Designing a minibinder against a Rhizobium cyclase domain-containing protein

The site on this adenylate/guanylate cyclase domain-containing protein from Rhizobium poses a mixed chemical problem. Nonpolar side chains on a helix and neighboring strands and loops lie among serines and charged residues, so a binder must cover oily surface while accommodating polar groups. All structures here are models, and every verdict on binding is a prediction drawn from the computed interface rather than a measurement.

Target sequence: MTVEKPPRSGPSPEEQARIYARRQRERYRFDSSKIARAENVYVAWIDLMGAGHLMSVSLEKPANALVRLHMAVEHAIAKKTSIETLPINDGVFILSQHKSDIEQVVRSVMIDLSSIFISTPDPQNKVLLRGGIAFGPVYRGEAIAAGLAAGKREKHKEALSRVAFGPAIIQAYREEGAAPPYGIAVHESARSFAPPARRLSL

Starting binder, 83 residues: MFDDVVFALNLIAIQLADYVDKKNKNYKKVVDRVFDAVKDDIEESEEVREVFKELLKKALERSSGNPEVEKMIEYFLKKIDSL

Co-folded model of the target and the binder:
């Protein structure tokens, strides 16, 4: 036991610097070394073609198209608990560890929208998809939340539940640019989805 | 095969809707052209065949009350069934 350290009336300059530095570290409230490991998943990005034009004419027309997209996605995933979706404006990210989940959801959504496209007399319902698919690491909101202090995790839980990022997210989004009009492109990271592409011709 | 199916669904939708929009008198000619473009894919894969039939059956349901569109879709389904 030491007795040479009596209470002081105020901190020394060195102690003040330590207090300041500690406060700065606590201010960040985030420790990246505690983030859970990224998961390798298939990611599909699908979005509406033509939504920007519809917005230039009417707010109501884009709303109809958005509702049809997101309802089609909801219908496609209704029995699949292994699928996560992240809707963003006129598009949606679809994530799954299983290739067959992505195939089934995208196919179902395409059939829904294509059947409306064929049958509707109303041009505001004539929308089709474009998109991209990739495979690779993704951090989800729960994995990122592990870097937060425990009290902060609950405070930000709802906002973090809408977060996913990683190379596969970026690659799926960018891969849309390589798709033909109304097509879906597959990045080489998700090569198991498709053999070399074959195009139909008319 | 996934890319081919997705592109074919969009191609079918675009070509058939062009008929509906332009009120083309000869739906059989449009359907025959589209069918010829996808015939080999349908013959090579039962999965592709079922996907196309699913699209057309859903479009038929949605076209209730429009006999011109119904006739076009029914003709397409008959061509697929005849393979």
């Amino acid at each position: 036991m030491t007795v040479e350290k009596p209470p002081r009336s105020g901190p020394s300059p060195e102690e003040q610097a330590r207090i300041y530095a500690r406060r700065q570290r606590e201010r960040y409230r985030f420790d990246s070394s505690k983030i859970a490991r990224a998961e390798n998943v298939y990611v599909a990005w699908i979005d509406l073609m033509g939504a920007g034009h519809l917005m230039s004419v009417s707010l109501e027309k884009p709303a109809n198209a958005l509702v049809r997209l997101h309802m089609a996605v909801e219908h496609a995933i209704a029995k699949k608990t292994s699928i996560e979706t992240l809707p963003i404006n006129d598009g949606v990210f679809i994530l799954s560890q299983h290739k067959s989940d992505i195939e089934q959801v995208v196919r179902s959504v395409m059939i829904d929208l294509s059947s409306i496209f064929i049958s509707t007399p109303d041009p505001q319902n004539k929308v089709l998809l474009r998109g991209g698919i990739a495979f690779g690491p993704v951090y989800r909101g729960e994995a990122i939340a592990a870097g937060l202090a425990a009290g902060k995790r609950e405070k930000h839980k709802e906002a973090l539940s809408r977060v996913a990022f990683g190379p596969a997210i970026i690659q799926a989004y960018r891969e849309e640019g390589a798709a033909p009009p109304y097509g879906i492109a597959v990045h080489e990271s998700a090569r198991s989805f498709a053999p070399p592409a074959r195009r139909l011709s008319l | 095969m996934f890319d081919d199916v997705v592109f074919a669904l969009n191609l079918i939708a675009i070509q058939l809707a062009d008929y509906v929009d332009k009120k083309n008198k000869n739906y059989k000619k449009v359907v025959d052209r589209v069918f010829d473009a996808v015939k080999d894919d349908i013959e090579e894969s039962e999965e592709v065949r079922e996907v196309f039939k699913e699209l057309l059956k859903k479009a038929l349901e949605r076209s209730s009350g429009n006999p011109e569109v119904e006739k076009m879709i029914e003709y397409f389904l008959k061509k697929i069934d005849s393979l």

The binder meets the site mainly through helices 1 and 3. Each trial mutates the best binder so far, called the parent sequence, and is compared with it.

1. Q: What do D4R and A17F, both in helix 1, do to the starting binder? A: The modelled interaction gets weaker, so the parent sequence stays. D4 forms a salt bridge and a backbone hydrogen bond with target R198, whereas R4 makes no lasting contact, plausibly because like charges repel. F17 keeps alanine's contact with target F117 and reaches K126, but binder D21 loses its salt bridge to that lysine.

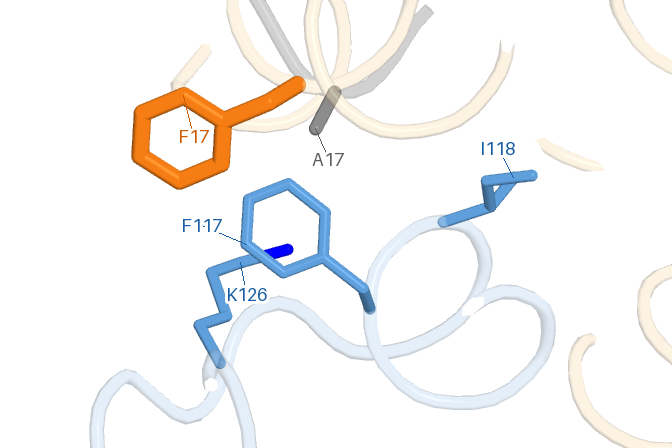
A17F beside target F117, I118 and K126, with the old side chain gray, the new one orange and target residues blue. Only one of the repeated predictions is pictured each time, with dashes for its possible hydrogen bonds; the description keeps to bonds found in a majority of the models.

2. Q: How do V5E and A13T in helix 1 fare with D36A in helix 2? A: The modelled interaction gets much stronger, and all three are carried forward. Position 5, previously unengaged, now forms a salt bridge with target R107. T13 keeps alanine's packing against target S114, F117 and I118, reaches L128 and hydrogen-bonds to S114. Threonine's methyl and hydroxyl seem suited to this partly polar pocket. Position 36 has no stable contact either way.

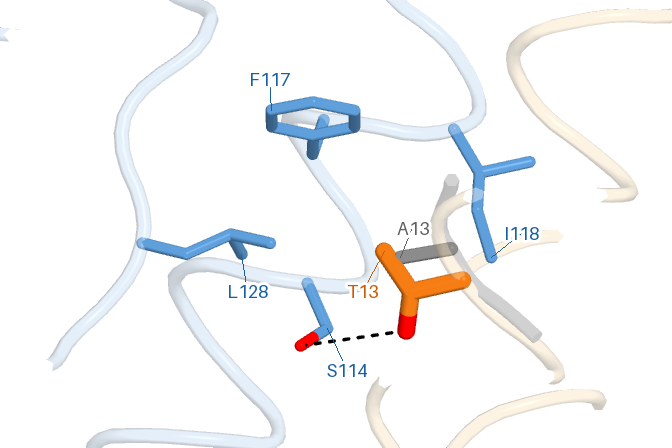
A13T among target S114, F117, I118 and L128.

3. Q: What follows from D3L, E5K, V6M and T13L, all in helix 1? A: The set is computed to be highly unfavorable and is dropped. L3 gives up a salt bridge with target R191 for nonpolar contacts, and K5 loses the one with target R107. M6 retains only target M110, while L13 retains only target I118, forfeiting the S114 hydrogen bond. The binder also shifts, possibly because these polar anchors are gone.

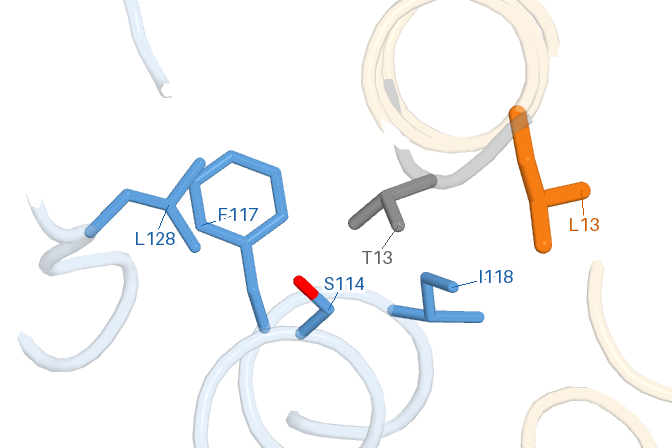
T13L with target S114, F117, I118 and L128.

4. Q: How does helix 1 respond to D3E and A17G? A: The modelled interaction gets stronger, and both enter the parent sequence. The longer E3 trades a salt bridge with target R191 for a hydrogen bond to the target V186 backbone. G17 only grazes target F117, where alanine was packed, and binder V20 gains target P121. Removing the methyl may let the helix settle against that loop.

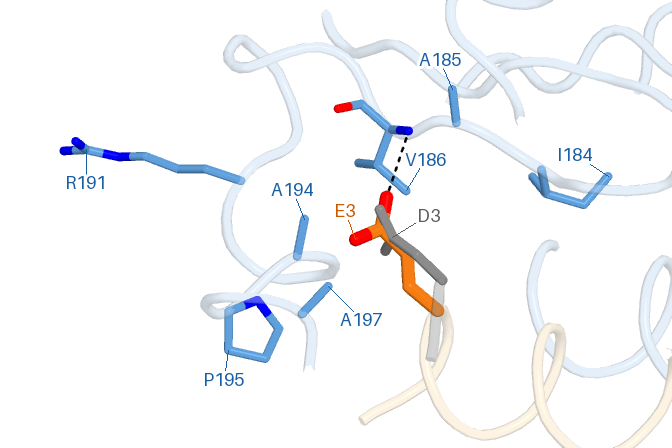
D3E near target I184, V186 and R191.

5. Q: What comes of V6I and F7Y in helix 1? A: The modelled interaction is essentially unchanged, and neither is kept. I6 touches target M110 and I184 just as valine does. Y7 rests against target P180 and L200, where F7 has no steady partner, but the added contact brings no clear predicted gain.

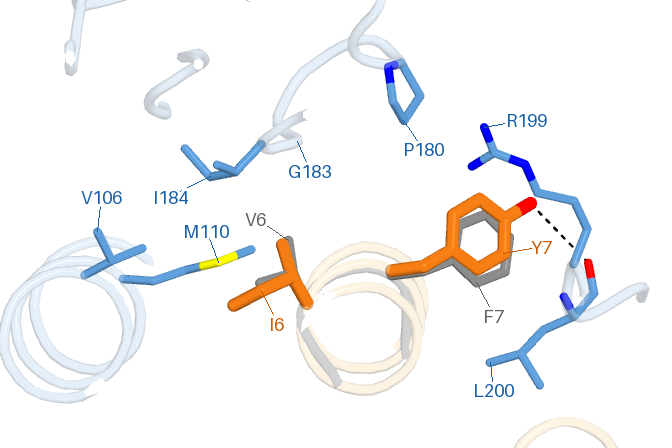
V6I and F7Y near target M110, I184, P180 and L200.

6. Q: What is the effect of V6L, N10S and D21A in helix 1 with K57E in helix 3? A: Together they are computed to be favorable, and all four are adopted. L6 keeps target I184 but leaves M110. The smaller S10 preserves asparagine's hydrogen bond to the target Y182 backbone. A21 swaps a salt bridge with target K126 for packing against K126 and P123, while position 57 stays out of contact. These exchanges do not clearly explain the gain.

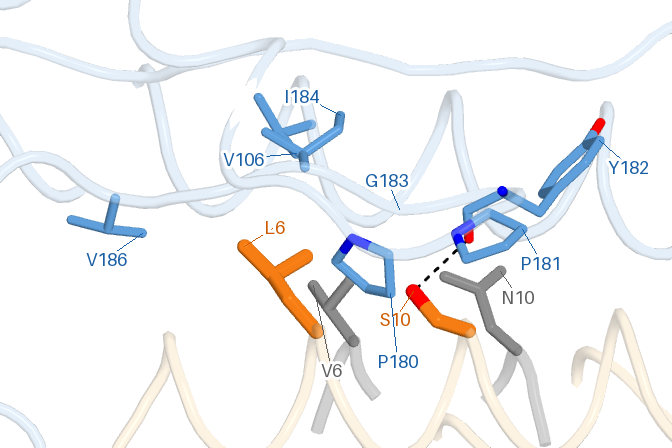
N10S and V6L near target Y182, G183 and I184.

7. Q: How do V20I, D41E and L55H, in helices 1, 2 and 3 respectively, turn out? A: The modelled interaction gets far weaker, and the parent sequence stands. The variant has no reliable placement, so only the old contacts offer clues. Binder V20 touches target P121, D41 pairs with target R198, and L55 nestles among target I111, S114, S115 and I118. A polar histidine may fit poorly between those isoleucines.

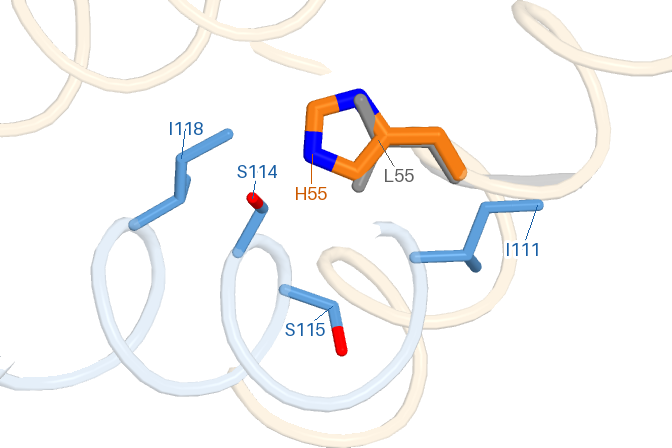
L55H with target I111, S114, S115 and I118.

8. Q: What happens with L11K and G17L in helix 1 and R62A in helix 3? A: The combination is computed to be strongly unfavorable and is discarded. K11 loses leucine's contact with target L202. L17 touches target F117 but lacks the backbone hydrogen bond that G17 makes to target K126 in the parent sequence. A62 is too short to replace arginine's hydrogen bond to target S115 and its packing against I116. Any of these losses could contribute.

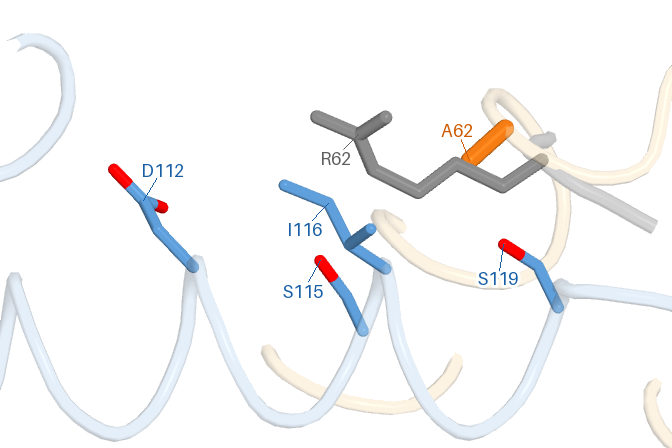
R62A near target S115, I116 and S119.

9. Q: Where do L16F in helix 1, K58E in helix 3 and I73V in helix 4 lead? A: They leave the modelled interaction much weaker and are not retained. No trustworthy binding position emerges. In the parent sequence, L16 lies against target I118, which binder I73 only brushes, and K58 forms a salt bridge with target D112. Glutamate at 58 would put acid against acid, a plausible cause.

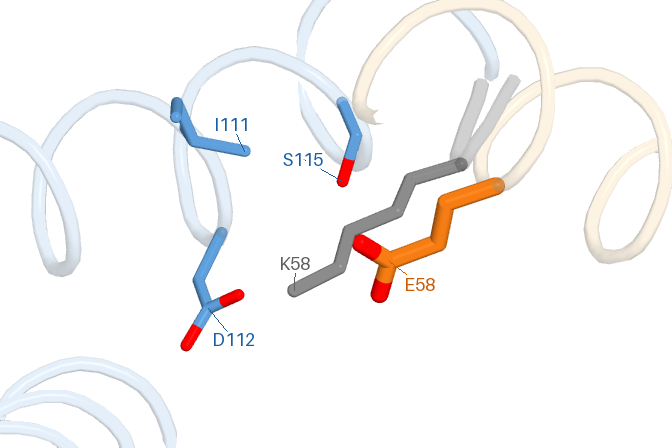
K58E overlaid on the parent's pose, with target I111, D112 and S115.

10. Q: What results from S10D and I12D in helix 1 with E47Y and E54D in helix 3? A: This set is computed to be very unfavorable and is set aside. Its placement is uncertain. Aspartate puts a charge where S10 bonds to the target Y182 backbone, and another where I12 skims target I118. Y47 cannot reproduce glutamate's salt bridge with target R107, and D54 offers less chain than E54 lays against target I111. Their separate costs are unknown.

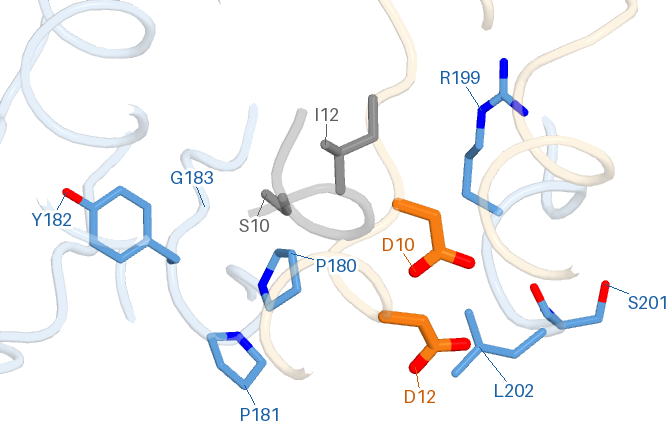
S10D and I12D overlaid on the parent's pose, near target P181, Y182 and L202.

11. Q: How do F7Y and I14R in helix 1, N24E in a loop and V51S in helix 3 compare with the parent sequence? A: The modelled interaction stays about level, so none is kept. Y7, like F7 in this parent, touches target P180. R14 exchanges packing against target F117 and Y182 for a hydrogen bond to the P181 backbone, perhaps an even trade. S51 keeps target R107 but loses I111, and position 24 has no steady partner either way.

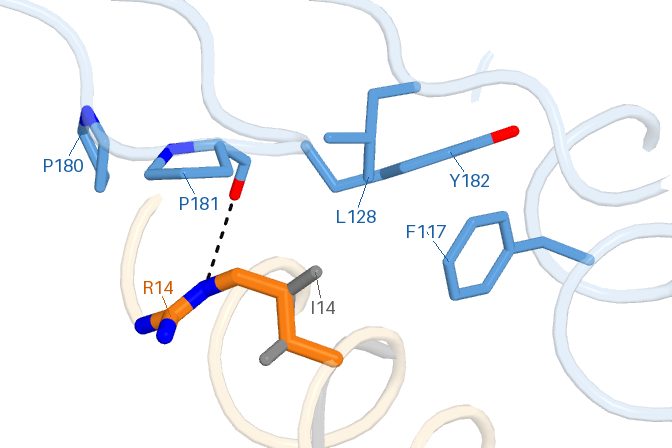
I14R with target F117, P181 and Y182.

12. Q: What do E5Q and A21L in helix 1 do alongside I73F in helix 4? A: The modelled interaction gets sharply weaker, and the mutations are dropped. The variant cannot be placed with confidence. Neutral glutamine removes the charge that pairs E5 with target R107. Leucine may crowd the spot where A21 meets target P123 and K126, and phenylalanine adds bulk where I73 grazes target I118.

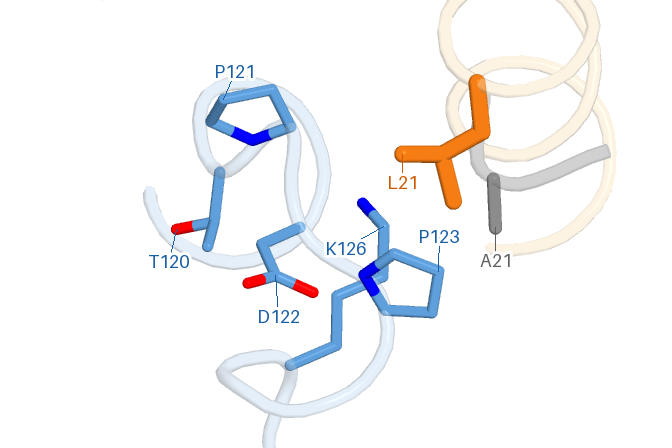
A21L beside target P121, P123 and K126.

13. Q: What about I12V in helix 1 with V51S in helix 3? A: The pair is computed to be roughly neutral, and the parent sequence remains. V12 loses an already faint contact with target I118. S51 only skims target R107 and I111, where valine packs. As in trial 11, valine's packing there appears dispensable.

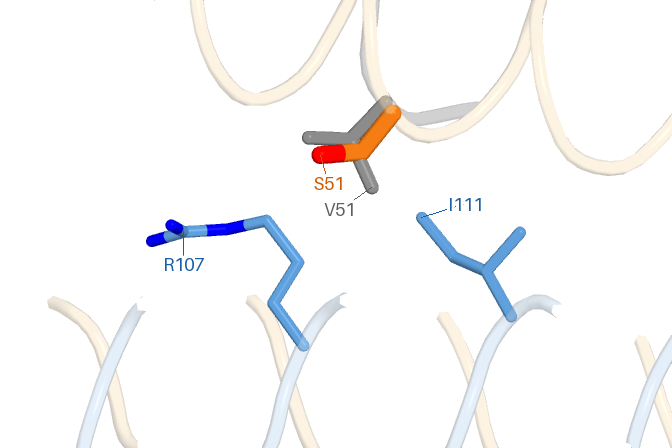
V51S beside target R107 and I111.

14. Q: How does L16F in helix 1 fare with V51R in helix 3? A: Little changes in the modelled interaction, and neither is adopted. F16 keeps leucine's contact with target I118, suggesting that L16F alone does not explain trial 9. R51 still packs against target R107 and I111 but brings like charges together, and binder E47 loses its salt bridge to R107. New packing by binder F2 against target I133 and V186 may compensate.

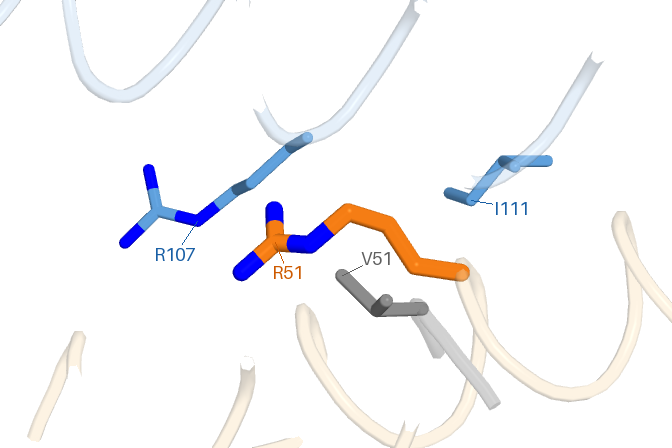
V51R beside target R107 and I111.

15. Q: What follows from S10K in helix 1 with L55N and S63L in helix 3? A: The modelled interaction gets far weaker, and the parent sequence is retained. No dependable arrangement is found. Lysine puts a long, charged chain where S10 meets the target Y182 backbone. Asparagine replaces the nonpolar L55 between target I111 and I118, and leucine enlarges S63 beside target S119. The first two echo trials 10 and 7, suggesting sensitive positions without isolating either.

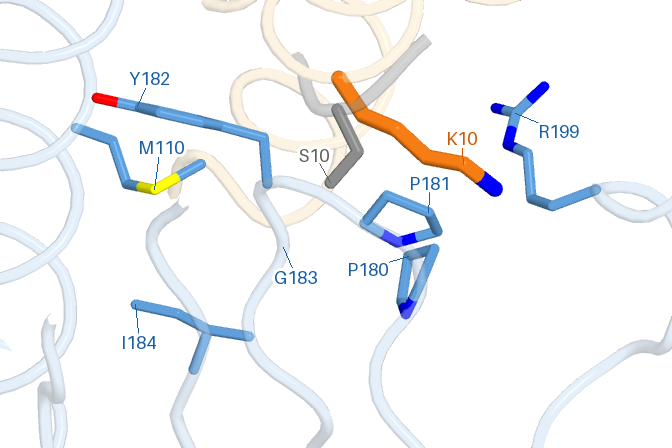
S10K overlaid on the parent's pose, near target P181, Y182 and G183.

16. Q: What is the effect of L11I and I14L in helix 1? A: The modelled interaction holds about steady, and neither is carried forward. L14 keeps isoleucine's contacts with target F117, P181 and Y182. I11 loses target L202 and binder F7 loses target P180, suggesting that these contacts matter little.

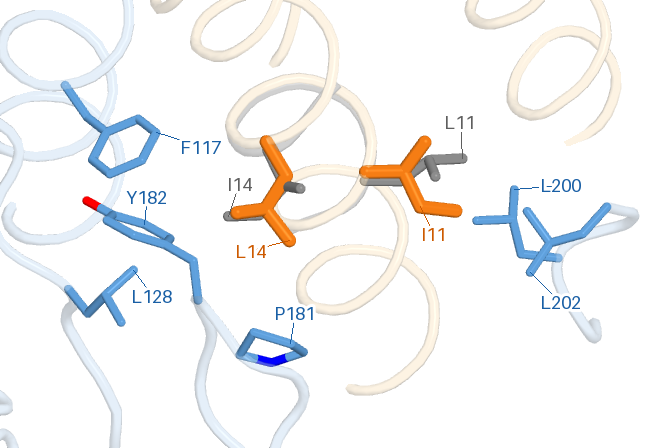
I14L and L11I near target F117, P181, Y182 and L202.

The best design overall comes from trial 6 and carries D3E, V5E, V6L, N10S, A13T, A17G, D21A, D36A and K57E. Its modelled interaction is much stronger than the starting binder's, and its interface is predicted with confidence.

Final sequence: MFEDELFALSLITIQLGDYVAKKNKNYKKVVDRVFAAVKDDIEESEEVREVFKELLEKALERSSGNPEVEKMIEYFLKKIDSL

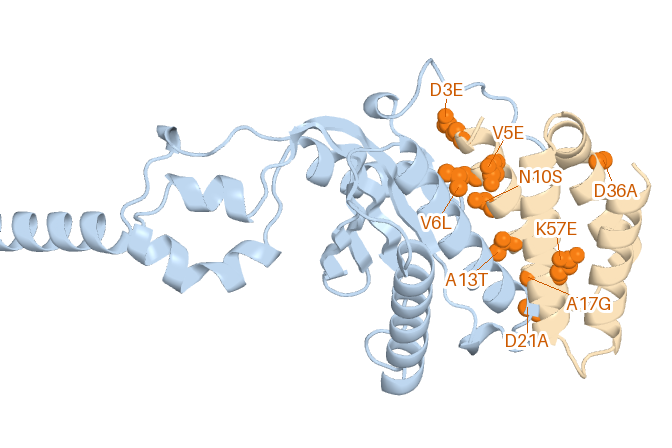
The whole final complex, with the target pale blue, the binder pale orange and side chains that differ from the start as orange spheres.

What does this target want from a binder? The predictions favor a nonpolar center, with binder F2 against target V106, L6 against target I184, and L55 between target I111 and I118. They favor small, uncharged hydrogen-bonding residues at binder 10 and 13, facing the target Y182 backbone and S114, and little bulk at 17 and 21, near target K126. Around these, they favor matching charges and polar partners: acids at binder 3, 5 and 41 for target R191, R107 and R198, lysine at 58 for target D112, and arginine at 62 for target S115.

Binder positions 7, 14, 16 and 51 appear tolerant of the substitutions tried. The predictions argue against reversing the charge at 4, 5 or 58, neutralizing 5, placing a charge at 10, enlarging 13 to leucine, adding bulk at 17 or 21, and making 55 polar. Because every trial combines mutations, each preference remains an inference.